# Interface substitutions in a minibinder against an RNA 2',3'-cyclic phosphodiesterase

The starting design was a 69-residue helical minibinder modelled against an RNA 2',3'-cyclic phosphodiesterase from Clostridiaceae.

Target: MRIFITLKFDKSAREKLKTVQDIIKKNSERGRFKHIDNFHLTLKFLGEVEEETVELIYNDLLLELNEMKKFKLKIMGINAFGKEDIIRTIYLGVEGQKDMLYNLAAAVEKVAVKYGFKSERNYTPHVTIAQNVKLNKPFKILQEELCGFCIDNLIFDSVIIMKSEQIGNKRIYTPVKTIKLK

Starting design: QTEFERLAEVHAEVDLEAYAERGMTREEMIADLVASGLLTAEEADDFDSFLNQFYGADADIRDLMFDDQ

Predicted starting complex, target first:
């Protein structure tokens, strides 16, 4: 199974993310735009993982996160990287209780490394909204027009072990395990 | 210039199509970027981690360019 460990957005947050994405899409000649159901905040990508190993990771995460409390984040700050006229990724930044988020990501990392997954440094929390975008105007102009965008007071109370599948032309995410935070 | 901005710049500058046409893996590409001096050996693991965070741990070179097919 292709697995990543992630936070998810509620319906209201996903609709707000879609609003920003639609503004980018309106100013684009082409691009890939993340489906509204697939907006997420990744803690760690694992890649291909055996079903038995997913169970072991789940059980260890239950123990590792046992005392971790739910927390609040803000989604704000539109950013991009890529060539002049072809943007590789457009994403939103993360603010709020970032110490809680970094502690959660570190706990996930610790468990993943136990099962032989690569240790990664410099966790960069972000929300991808589009990839491989050809814009009709400079990104800096759009960035300034969107500088006031913010989704505030988002409560995160669950960590999801997510399966990713390519089914036809669509990327489908299916929850495999859910770990509730206190 | 932050490390993130540096790695994003490297990603933007890499001729991903040329590496894909040579039949190279992502690991081989990163090794070649080190050999050519676009990355330092110290940066190689951080660049791989950057790609994992934005594209996934199993993303190949074509996944980094286009979401085609």
């Amino acid at each position: 199974m292709r697995i990543f460990i992630t936070l998810k957005f509620d319906k209201s947050a996903r609709e707000k993310l879609k609003t920003v994405q639609d503004i980018i899409k309106k100013n684009s000649e082409r691009g890939r735009f993340k489906h509204i159901d697939n907006f997420h905040l990744t803690l760690k990508f694992l890649g291909e993982v055996e079903e038995e190993t997913v169970e072991l990771i789940y059980n260890d995460l239950l123990l590792e996160l046992n005392e971790m409390k739910k927390f609040k984040l803000k989604i704000m700050g539109i950013n991009a990287f890529g060539k002049e006229d072809i943007i590789r990724t457009i994403y939103l930044g993360v603010e709020g209780q970032k110490d809680m988020l970094y502690n959660l990501a570190a706990a996930v990392e610790k468990v993943a490394v136990k099962y032989g997954f690569k240790s990664e440094r410099n966790y960069t929390p972000h929300v991808t909204i589009a990839q491989n975008v050809k814009l009709n105007k400079p990104f800096k102009i759009l960035q300034e027009e969107l500088c006031g965008f913010c989704i505030d007071n988002l409560i995160f109370d669950s960590v999801i072990i997510m399966k990713s599948e390519q089914i036809g032309n669509k990327r489908i995410y299916t929850p495999v395990k859910t770990i509730k935070l206190k | 210039q932050t490390e993130f901005e540096r790695l994003a710049e490297v990603h933007a500058e890499v001729d991903l199509e040329a590496y894909a046409e040579r039949g190279m893996t992502r690991e081989e590409m990163i090794a070649d970027l080190v050999a050519s001096g676009l990355l330092t050996a110290e940066e190689a693991d951080d660049f791989d981690s950057f790609l994992n965070q934005f594209y996934g741990a199993d993303a190949d070179i074509r996944d980094l360019m286009f979401d085609d097919q």

Binder helices 1 and 4 met over target F81. Helix 4 also ran along the target's K118–H126 loop, pairing acidic side chains with K118 and R121, while helix 5 reached target N132. All structures and effects on binding were computed, and none was tested experimentally. Each mutant was built from and compared with the template, the best design up to that point.

## Helices 4 and 5

Q53D/F66Y weakened the modelled interaction. Binder Q53 had hydrogen-bonded to the backbone of target N122 and T124 and packed against Y123; the shorter aspartate, probably lacking the reach, only grazed the loop. Binder position 66 remained peripheral.

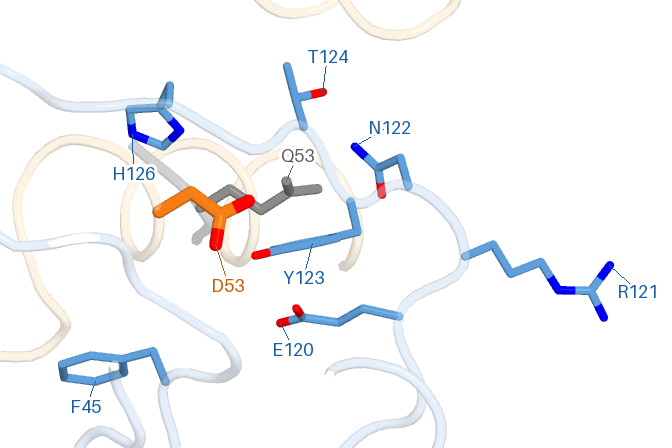
Q53D near target N122, Y123 and T124, with the old side chain gray, the new one orange and target residues blue. These views use one predicted model apiece and draw its polar contacts as dashes; some don't hold up in repeat predictions, and the text doesn't count them.

With L16F/E42P/Q53R/F54M, the modelled interaction was far weaker, and no reliable pose emerged. Binder F54 had packed among target F81, T89, Y91 and H126. Losing that ring, losing the Q53 amide or putting proline into helix 4 could each have contributed.

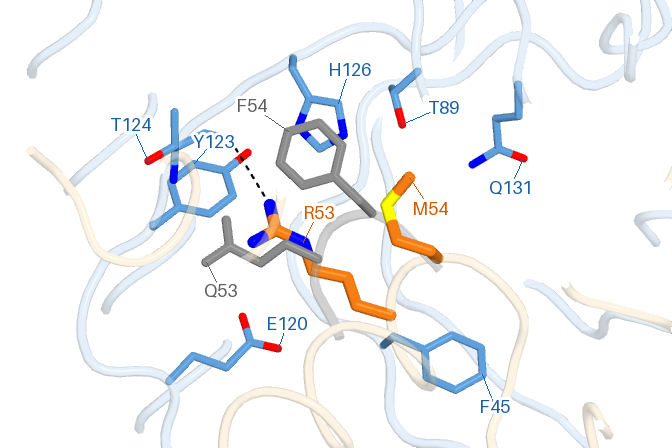
Q53R and F54M near target T89, T124 and H126.

E13D/D58N/D63E/F66Y strengthened the modelled interaction and became the template. Binder D13 formed a new salt bridge with target K83, and E63 took over the bridge to target R2 from D58. Binder Y66 made only glancing contact, so the charge pairs seemed the likelier cause, although neither was tested alone.

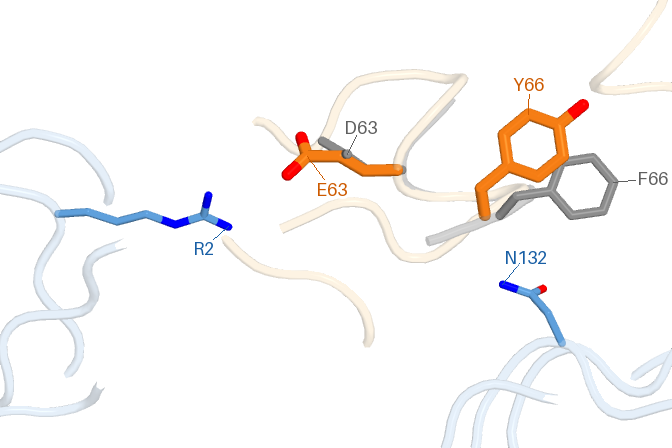
F66Y and D63E with target R2 and N132.

## Helix 1 and the central contacts

F4E/D67Q gave a far weaker modelled interaction, with no dependable placement. Binder F4 had rested on target F81, Y91 and T124, whereas D67 hardly engaged the target. A carboxylate was probably ill suited to that largely aromatic patch.

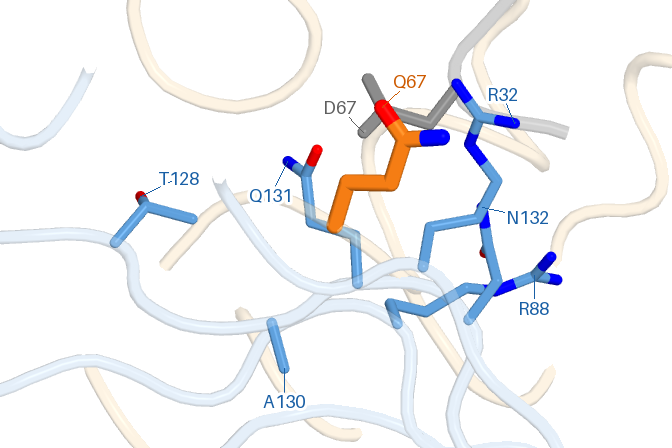
D67Q, overlaid on the template's pose, near target R32, Q131 and N132.

The modelled interaction weakened with A8Q/A57L. Binder Q8 still lay against target F81, and L57 added target L46 to its contact with F45, but binder F4 lost its packing on F81. The larger side chains may have disturbed a close fit.

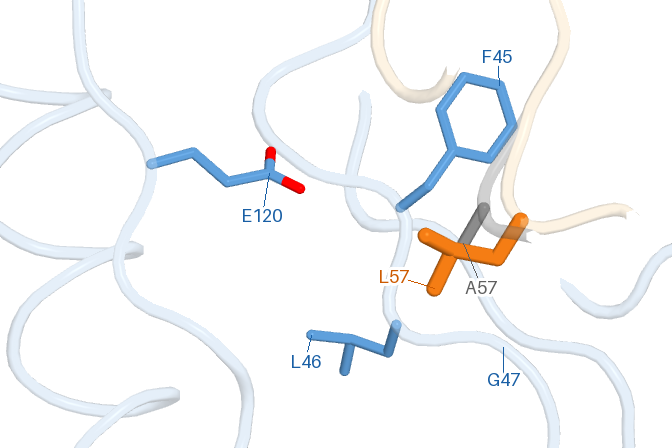
A57L beside target F45, L46 and G47.

F4Y/Q53F left the modelled interaction much weaker and the pose uncertain. Phenylalanine at binder position 53 could not reproduce glutamine's hydrogen bonds to the target backbone. Any effect of the added hydroxyl at position 4 could not be separated from this.

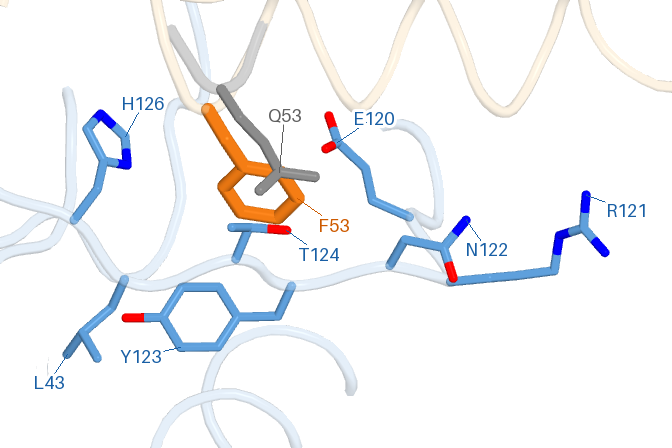
Q53F beside target N122, Y123 and T124.

E3L/H11F produced a stronger modelled interaction and was carried forward. Binder F11 retained histidine's packing on target F81 and R88 and added a backbone hydrogen bond to R88, while L3 gave up a hydrogen bond to target N122. A less polar side chain may have suited the surface between F81 and the arginine.

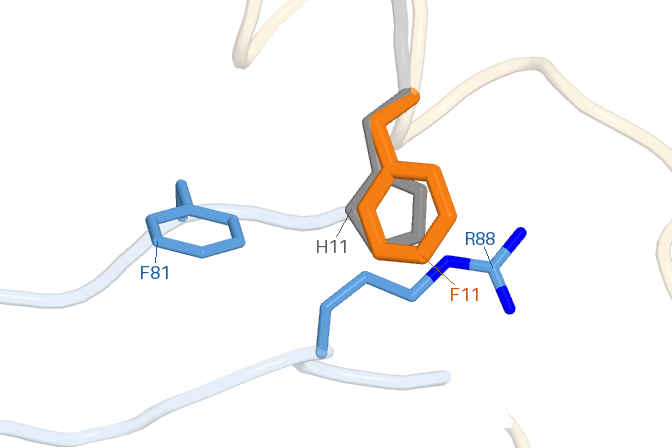
H11F with target F81 and R88.

## Helix 4 and its flanks

F50I/M65Y greatly weakened the modelled interaction. Binder I50 lost the ring's contact with target F81, and binder Y55 also left that residue, suggesting a loosened aromatic cluster. At binder position 65, the backbone hydrogen bond moved from target N132 to R32.

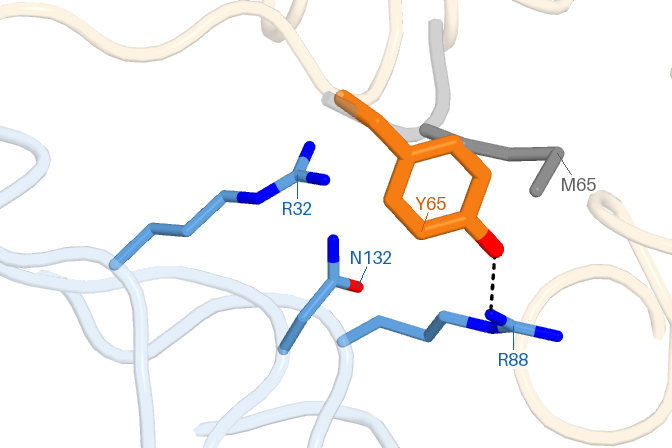
M65Y near target R32, R88 and N132.

A12W/V14D/D45F/S49E also made the modelled interaction much weaker, leaving no credible pose. Binder A12 had sat against target G82, perhaps with little room for tryptophan. The mutant also removed the acid paired with target K118 and placed a glutamate where binder S49 had met target E120, inviting repulsion.

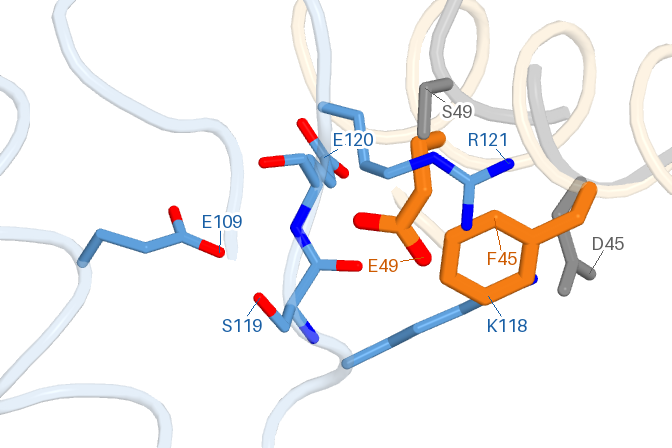
S49E and D45F, overlaid on the template's pose, near target K118 and E120.

A weaker modelled interaction followed A59D/M65D. Binder position 59 had no lasting contact in either form, but D65 lost the backbone hydrogen bond to target N132. The binder's tail also lost contacts with target R171 and F45, so the added charges may have unsettled this end.

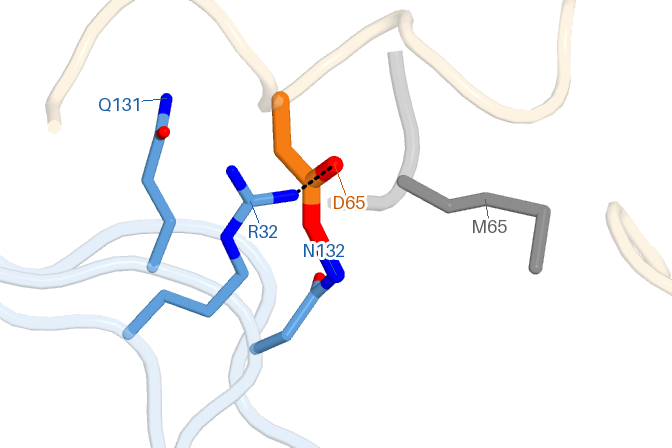
M65D near target R32, Q131 and N132, with the template overlaid on the mutant's pose.

For A8L/A12D/N52F/Q53L, the modelled interaction weakened sharply and the binder could not be placed with confidence. The new side chains could not replace the hydrogen bonds from binder N52 to target E120 or from Q53 to the loop backbone. Both small helix 1 residues were enlarged too, leaving the cause unresolved.

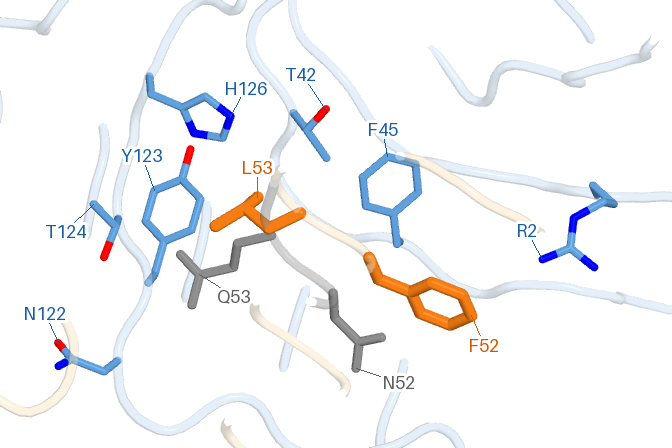
Q53L and N52F near target F45, N122 and T124.

N52Y/A57E was far weaker than the template in its modelled interaction. Binder Y52 lost the hydrogen bond and packing with target E120, and S49 also lost its packing there. Binder E57 only brushed target F45–G47, as alanine had, which pointed tentatively to position 52.

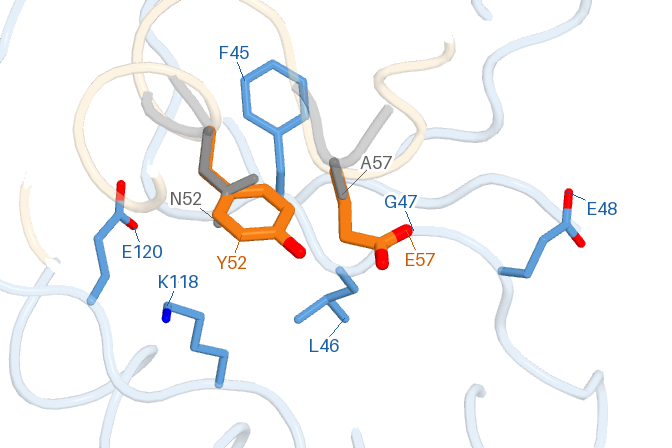
N52Y and A57E near target F45, L46 and E120.

Y55H/Y66F weakened the modelled interaction. Binder Y55 had packed on target F81 and hydrogen-bonded to T89; the shorter histidine did neither. Binder F66 kept the backbone hydrogen bond to target R32, making position 55 the more plausible cause.

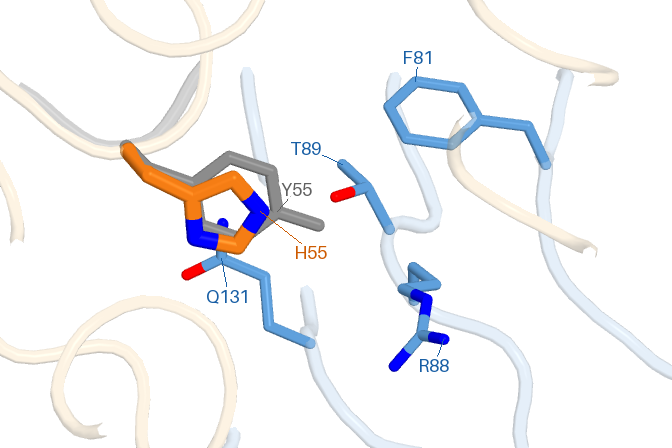
Y55H among target F81, R88, T89 and Q131.

## Helix 1, the central loop and the tail

The modelled interaction grew stronger with F4H/M65L, which became the template. Binder H4 gave up packing on target F81 but hydrogen-bonded to Y91 and stayed against T124, while L65 preserved the backbone bond to target N132. Salt bridges formed from binder E17 to target R88 and from binder D68 to target K34, although backbone bonds to R88 were lost. Neither substitution could be credited alone.

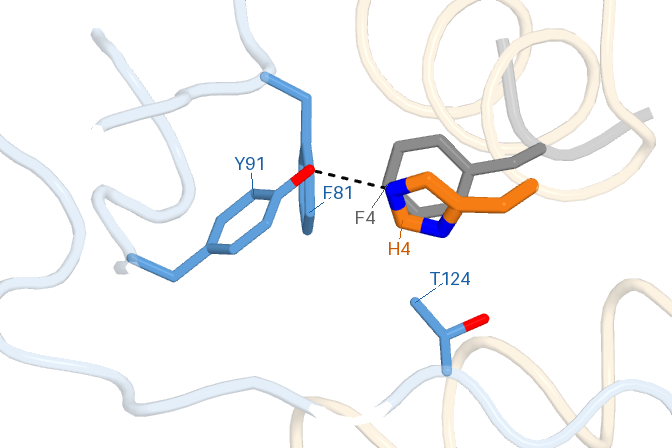
F4H with target F81, Y91 and T124.

D46E/G56K made the modelled interaction far weaker and shifted the pose. Binder E46 kept its charge but lost the salt bridge to target R121. Binder K56 packed on target F45, yet brought positive charge near target R2 and removed a flexible glycine, either of which might have displaced the binder.

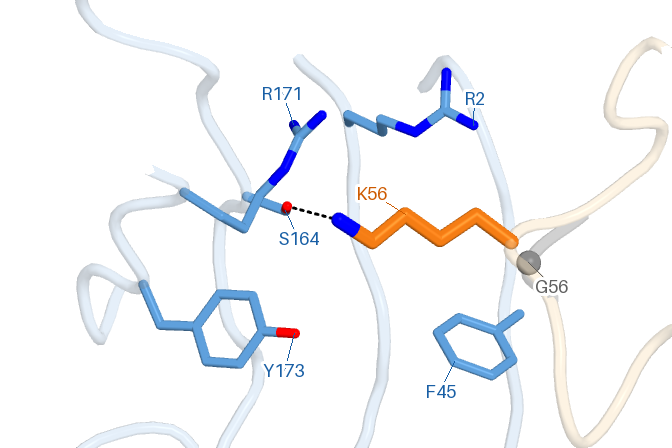
G56K near target R2, F45 and R171.

F11R/D13G/L16E/E63M caused a large weakening of the modelled interaction, with no trustworthy pose. It removed the acids paired with target K83 and R2 and charged both binder residues that had packed on target R88. An arginine facing R88 was plausibly unfavorable as well.

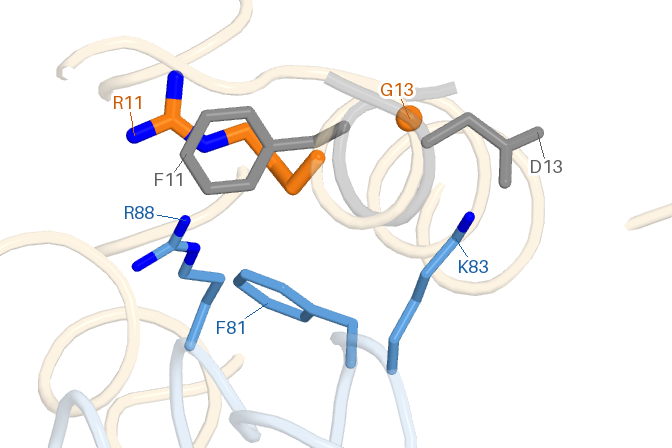
F11R and D13G, overlaid on the template's pose, near target F81, K83 and R88.

With A57W/Y66Q, the modelled interaction became weaker. Binder W57 packed on target F45 and G47 instead of F45 and L46. Binder Q66 kept its backbone bond to target R32, but D67 and D68 lost theirs to target R32 and R171, respectively. These contacts did not reveal which substitution was responsible.

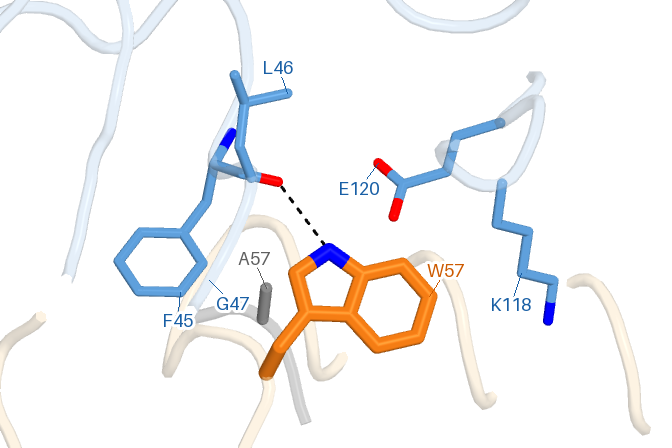
A57W beside target F45, L46 and G47.

F11V/D67E left the modelled interaction essentially unchanged, and the template was retained. Binder V11 still packed on target F81 and R88, suggesting that a ring was not essential there. Binder E67 gained a salt bridge to target R171, while D68 switched from target K34 to R32.

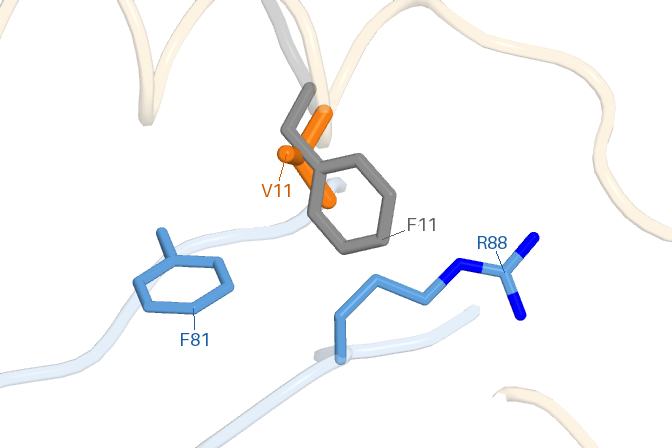
F11V with target F81 and R88.

## The interface as a whole

The best design carried E3L/F4H/H11F/E13D/D58N/D63E/M65L/F66Y. Its modelled interaction was far stronger than that of the starting design, and its interface was predicted with confidence.

Final design: QTLHERLAEVFADVDLEAYAERGMTREEMIADLVASGLLTAEEADDFDSFLNQFYGANADIRELLYDDQ

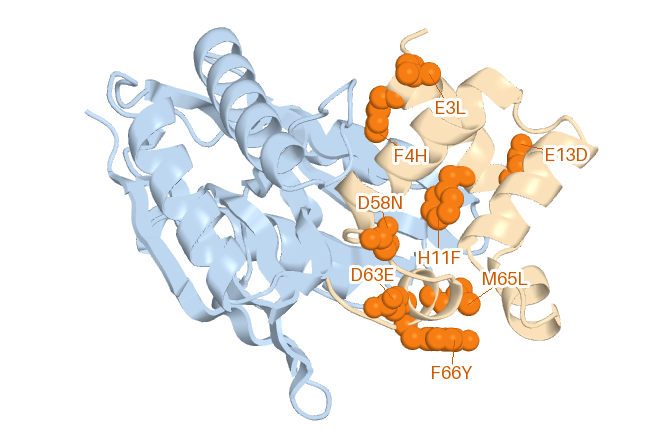
The final complex, with the target pale blue, the binder pale orange and side chains that differ from the start as orange spheres.

Because substitutions always came in groups, preferences at single positions remained inferences. The predictions favored an aromatic core of binder F50, F54 and Y55 around target F81, flanked by a nonpolar residue at binder position 11 and histidine at 4 to hydrogen-bond with target Y91. Along the target's K118–H126 loop, they favored the amides of binder N52 and Q53; every mutant that replaced either had a weaker modelled interaction.

At the rim, the predictions favored acids at binder positions 13, 17, 45, 46 and 63, facing target K83, R88, K118, R121 and R2, respectively. Helix 5 and the tail attached largely through their backbone, with leucine or methionine faring better at binder position 65 than tyrosine or aspartate. The changes to avoid, as modelled, were enlarging binder A8, A12, G56 or A57, replacing the core rings, and adding charge at binder positions 4 or 11.